User: The target is the nucleotide exchange factor GrpE from Actinomycetes.

Target sequence: MLARPGYHRDDATDVPFDPARHEVVAVVEEGGGAPGSVATVVLPGYGAPGRQLRPAAVTVTQRREG

Starting minibinder: MRVNIRAMYAFIAFIESGEFETARNFADALSRYYASRAGERVDPRDREELRILDSKLNTLLRRSRDDREARRLIRAMKRIVRELRAR

Folding the sequences together gives this model.
Amino acid sequence: MLARPGYHRDDATDVPFDPARHEVVAVVEEGGGAPGSVATVVLPGYGAPGRQLRPAAVTVTQRREG
Amino acid sequence: MRVNIRAMYAFIAFIESGEFETARNFADALSRYYASRAGERVDPRDREELRILDSKLNTLLRRSRDDREARRLIRAMKRIVRELRAR
């Protein structure tokens, strides 16, 4: 089912959090760009524009000096 | 429609750490997302979690009574949660 032609794997990091693409599983202090951006992708997302099959499970960056 | 519950817990973590711009960006993104899906019913699997979140946001608001920016952001998230609970 996943990875069929016409669907895209979403494993991008260093992008802003986007509720249409991402499910947050944790907040971490590791660097990944701006605070609140995707630091790591725990499980890749899959879908097509407008037809998401599942969101990417991601960690997001936390920095106290924001 | 499934609700991004853990993103709302991330918002709470950002408030607790004083990262108010990040918290604002999360609340804004979530607000826009659920507004674009207005009228979609909330998946029953998320109803209890939304109730728990509303309670946690009340607690956070009480802990933030001397911090105007934190309270403004917490109220914004509470509006999102309560609106979703009404769907």

All structures and outcomes here are computed predictions, not measurements.

What happens with F26M and L30R? Both sit on the binder's second helix, where F26 packs against the target's F17, G36 and V60, and L30 against its F17 and P19.

Advisor: This variant ranks far lower than the starting design, and no reliable binding pose emerges. Losing an aromatic ring and bringing a charge to a hydrophobic patch could each be costly, but their effects cannot be separated here.

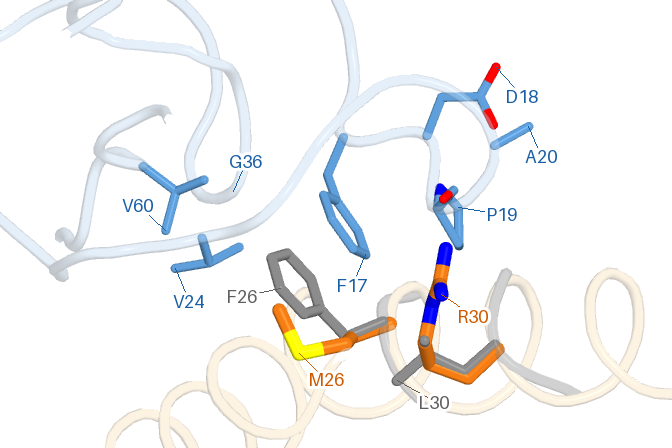
F26M and L30R, overlaid on the earlier pose near target F17, P19, G36 and V60, with old side chains gray, new ones orange and target residues blue. Dashes in these pictures mark polar contacts in a single prediction; only those that persist from model to model count as bonds in the text.

User: What about R6W with A13Y, on the binder's first helix? R6 rests against target V24 and V25, and the backbone of A13 hydrogen bonds to target Q62.

Advisor: The pair ranks lower than the start. Its placement on the target is uncertain, so the new contacts are unknown. One or both of the large rings may be hard to accommodate.

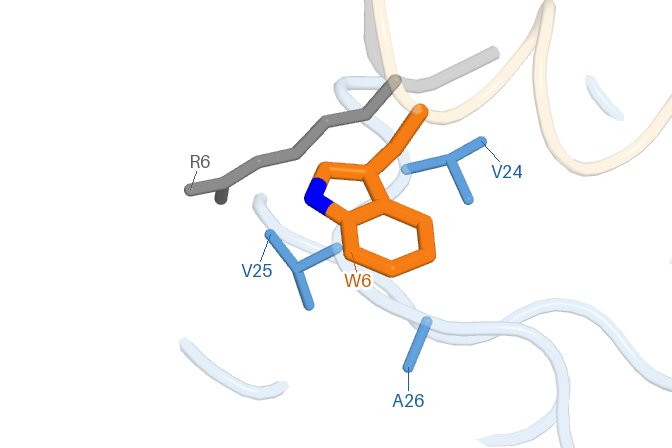
R6W beside target V24, V25 and A26.

User: Suppose the binder takes A7L and L30K. A7, on the first helix, touches target F17, while L30 touches F17 and P19.

Advisor: That ranks much lower, with no dependable pose. Leucine may crowd the space that alanine fills. Both substitutions at binder position 30 also put a positive charge against nonpolar residues, though neither comes alone.

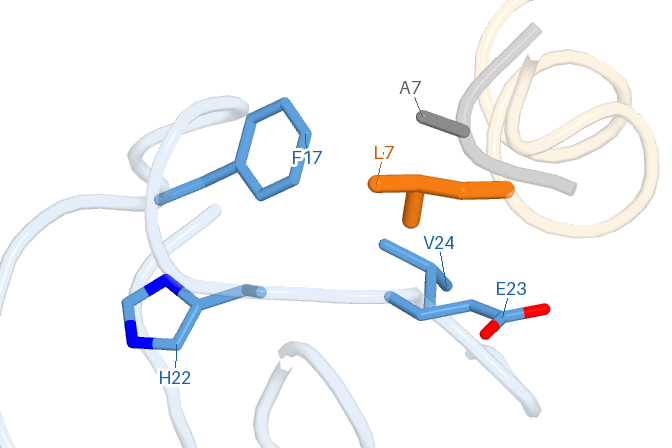
A7L, overlaid on the earlier pose near target F17, H22 and V24.

User: How do N4V and F26N fare? Binder N4, in the opening loop, hydrogen bonds to the backbone of target H22, and F26 covers target F17, G36 and V60.

Advisor: They rank far below the start, and the prediction settles on no clear pose. Valine's side chain cannot hydrogen bond, and asparagine is small and polar for a hydrophobic patch. Either mismatch could be responsible.

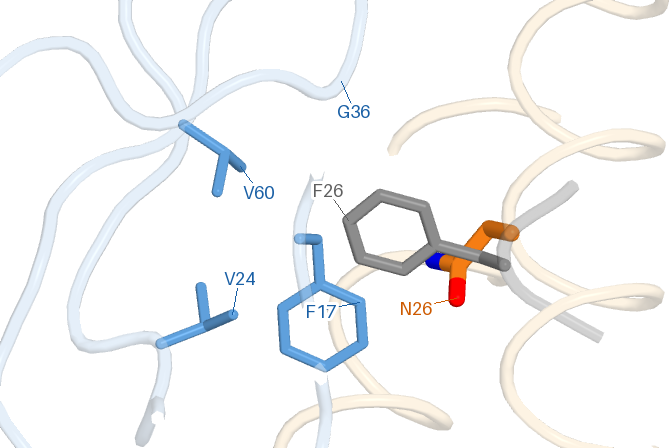
F26N, overlaid on the earlier pose near target F17, G36 and V60.

User: And F14H with E19Y? Binder F14, on the first helix, packs against target V27 and Q62. E19, in the following loop, lies against target Q62 and R63, hydrogen bonding to Q62 and to the R63 backbone.

Advisor: The variant ranks far lower and lacks a trustworthy pose. Histidine offers less hydrophobic surface than phenylalanine, and tyrosine may be too bulky in the loop, but the cause is unresolved.

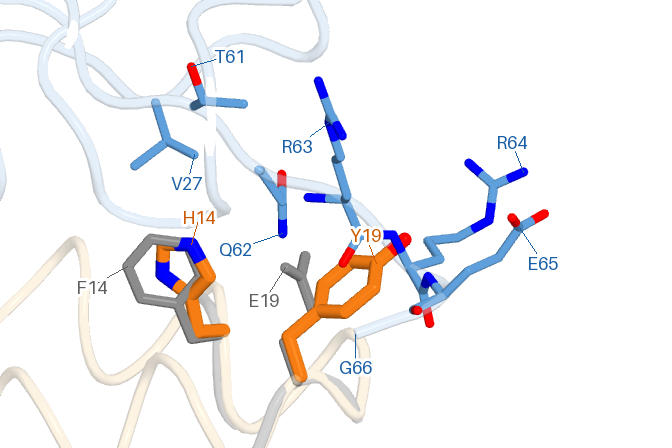
F14H and E19Y, overlaid on the earlier pose near target V27, Q62 and R63.

User: What does A7W do by itself? The binder's alanine sits against target F17.

Advisor: This single mutation ranks far lower, leaving the binder without a convincing pose. Together with the leucine variant, it suggests that position 7 lies too close to the target for a large side chain.

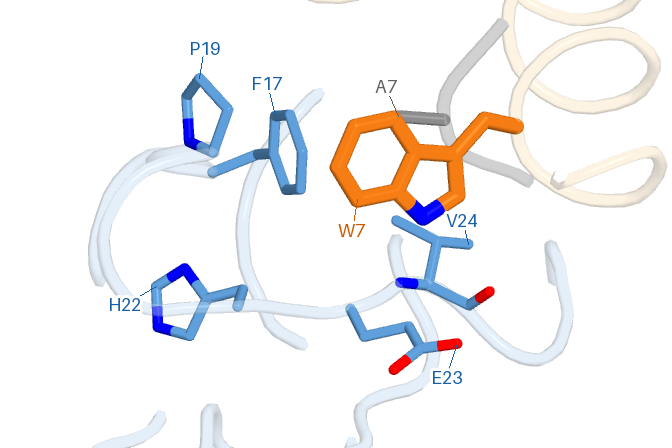
A7W near target F17, H22 and V24.

User: How about R6G and F26W? Binder R6 contacts target V24 and V25, and F26 contacts F17, G36 and V60.

Advisor: This variant ranks higher and becomes the best design so far. G6 only grazes target V24, while W26 keeps the phenylalanine's partners and also reaches V24. Binder N4 gains a hydrogen bond to the V24 backbone, and F14 loses touch with target V27. Removing the arginine may let the opening loop settle against the target's strand, although neither mutation can be credited separately.

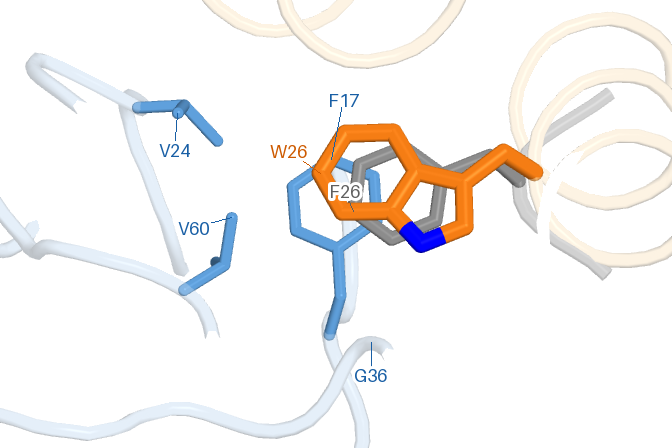
F26W among target F17, V24, G36 and V60.

User: Building on that design, what do N4D and F14Y do? Binder N4 now hydrogen bonds to the backbone of target H22 and V24, and F14 packs against Q62.

Advisor: They rank far lower than the best design so far, with no reliable pose. Aspartate lacks asparagine's amide hydrogens and cannot donate to a backbone carbonyl. That is a plausible cause, but the tyrosine's part is unknown from this pair.

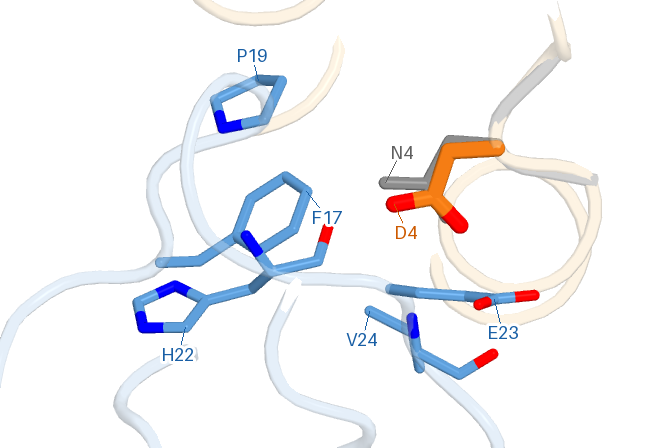
N4D, overlaid on the earlier pose near target H22, E23 and V24.

User: What about G18Q with A29W? Binder G18 is a loop residue with no lasting target contact, and A29, on the second helix, touches target P19.

Advisor: The result ranks much lower. Q18 still makes no consistent contact, while W29 packs against target F17 as well as P19, so the contacts do not explain the drop. The loop may need glycine's flexibility, or the tryptophan may crowd the interface.

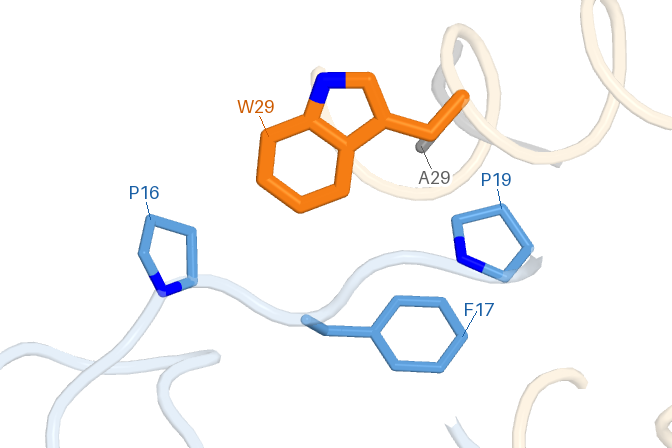
A29W beside target P16, F17 and P19.

User: Suppose F14Y is paired with D43S. Binder F14 lies against target Q62, and D43 is in a loop with no steady contact with the target.

Advisor: This pair ranks higher, and both mutations carry forward into the best design so far. Y14 packs against target T61 and Q62 and hydrogen bonds to the T61 backbone, while S43 makes no regular contact. The added hydroxyl is the likelier source of the gain, though it is not isolated. This also points to N4D as the trouble in the earlier F14Y variant.

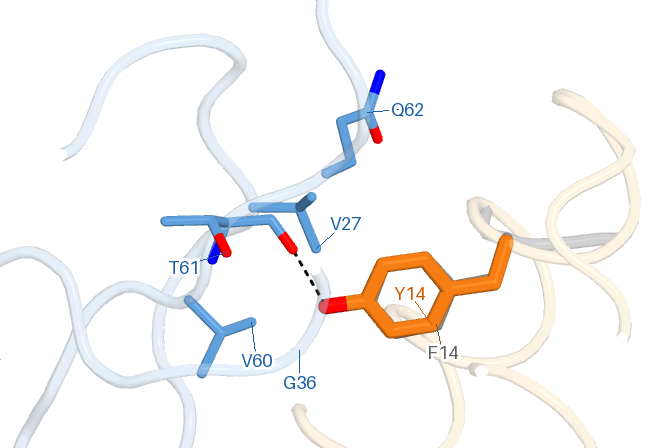
F14Y near target V27, T61 and Q62.

User: What happens with N4D and W26Y? Binder N4 bonds to the backbone of target H22 and V24, and W26 rests on F17, G36 and V60.

Advisor: Far lower is where this one ranks, without a credible pose. Every variant replacing N4 has dropped sharply, which suggests its amide matters, though each carries a second mutation. Here tyrosine may also bury a hydroxyl in a nonpolar patch.

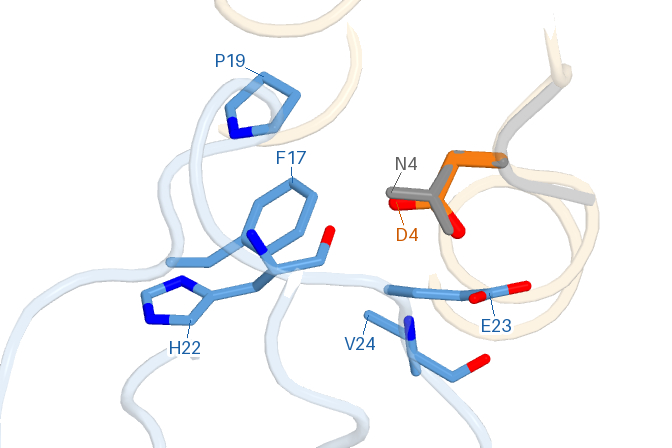
N4D, overlaid on the earlier pose near target F17, H22 and V24.

User: And A10V with A13M, both on the binder's first helix? A10 just brushes target V24, V27 and V60, and A13 lightly touches V27 and Q62.

Advisor: The variant ranks far below the best design so far. V10 packs against target V24, M13 against V27 and Q62, and Y14 gains a hydrogen bond to the target's G36 backbone. However, binder A7 loses target V24, and L30 loses target F17. The added bulk probably shifts the binder and loosens its packing elsewhere.

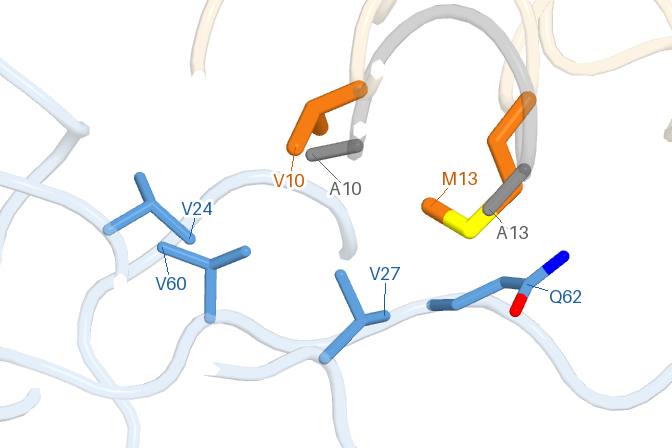
A10V and A13M near target V24, V27, V60 and Q62.

User: What does W26F do alone? The binder's tryptophan contacts target F17, G36 and V60.

Advisor: Restoring phenylalanine ranks higher, giving a new best design so far. F26 touches the same residues, so the contacts offer no explanation, though the smaller ring may fit more comfortably. The earlier gain from R6G with F26W therefore probably came from the glycine.

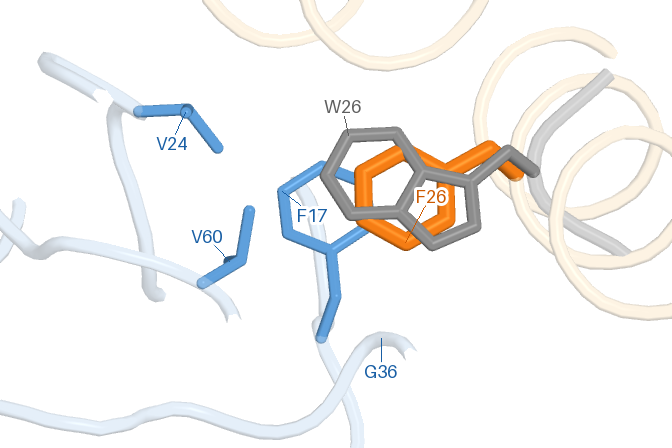
W26F among target F17, V24, G36 and V60.

User: How does E83D fare? E83 is on the binder's fourth helix and has no stable contact with the target.

Advisor: It ranks about the same and is not kept. D83 makes no steady contact either, and shortening an acidic side chain away from the interface would be expected to matter little.

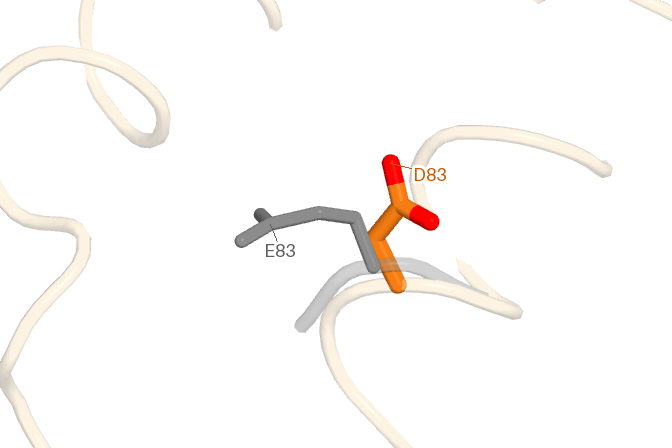
E83D, with no target residue close enough to be drawn.

User: What about E19T? Binder E19 now lies against target R63 and hydrogen bonds to its backbone.

Advisor: The ranking is essentially unchanged, so E19 stays. T19 gives up the R63 contacts and only skims target Q62, which suggests that those contacts add little to predicted binding.

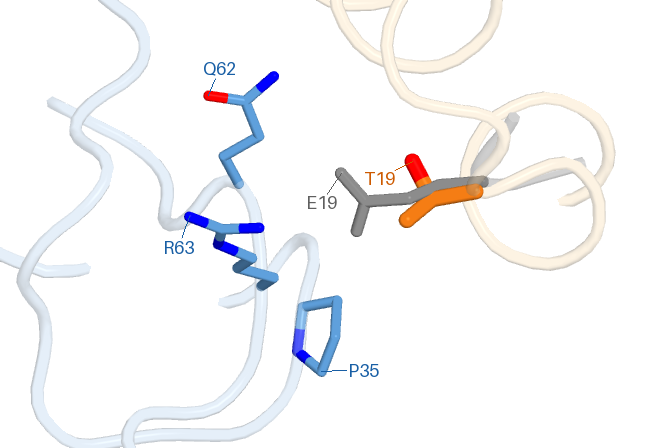
E19T near target P35, Q62 and R63.

User: And A10E with E19D? Binder A10 lightly touches target V24, V27 and V60, while E19 contacts R63.

Advisor: Together they rank far lower, and no firm pose is found. Since position 19 tolerates threonine, the likelier cause is A10E, which would push a larger, charged side chain among the target's valines.

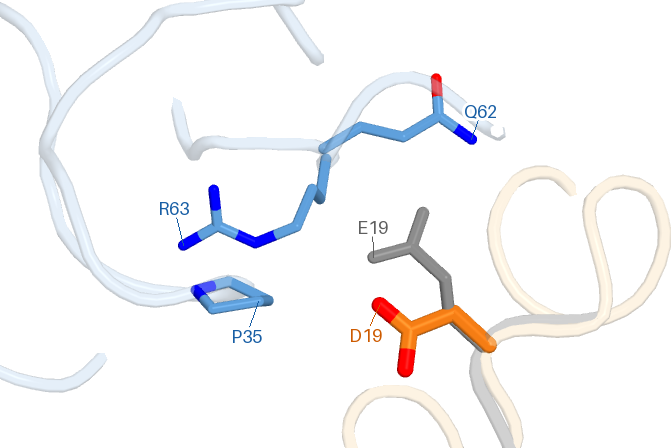
E19D, overlaid on the earlier pose near target P35, Q62 and R63.

User: Which design is best overall?

Advisor: It is the W26F variant, which differs from the start by R6G, F14Y and D43S. It ranks far higher than the starting design, and its interface is predicted with confidence.

Final sequence: MRVNIGAMYAFIAYIESGEFETARNFADALSRYYASRAGERVSPRDREELRILDSKLNTLLRRSRDDREARRLIRAMKRIVRELRAR

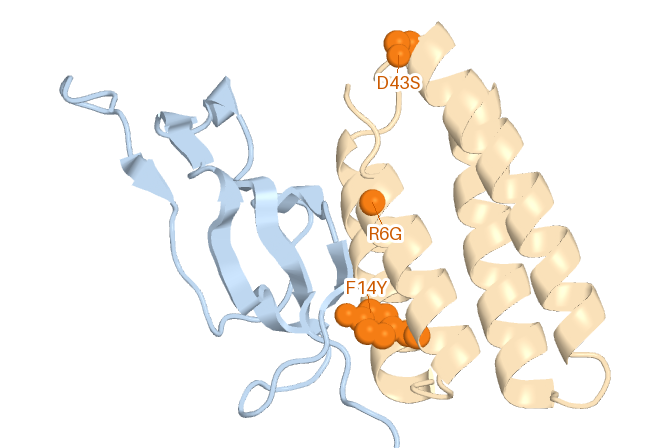
The whole final complex, with the target pale blue, the binder pale orange and side chains that differ from the start as orange spheres.

User: What does this target want from a binder?

Advisor: The predictions favor hydrophobic packing around target F17 and P19. Binder F26 covers F17, G36 and V60, and phenylalanine outranks tryptophan there. Binder L30 spans F17 and P19, A29 touches P19, and Y33 covers P19 and A20.

They also favor hydrogen bonds on either side of that patch. Binder N4 engages the backbone of target H22 and V24, with binder R2 forming a salt bridge to target E23 nearby. Binder Y14 bonds to the target's T61 backbone, while S17 and the backbone of A13 bond to target Q62. Position 19 accepts glutamate or threonine.

Along the binder's first helix, they favor small residues: glycine at 6 and alanine at 7, 10 and 13. Bulk at 7 is the clearest thing to avoid. Variants with paired mutations also argue, less directly, against enlarging 10, 13 or 29, replacing N4 or G18, and putting polar or charged side chains at 10, 26 or 30.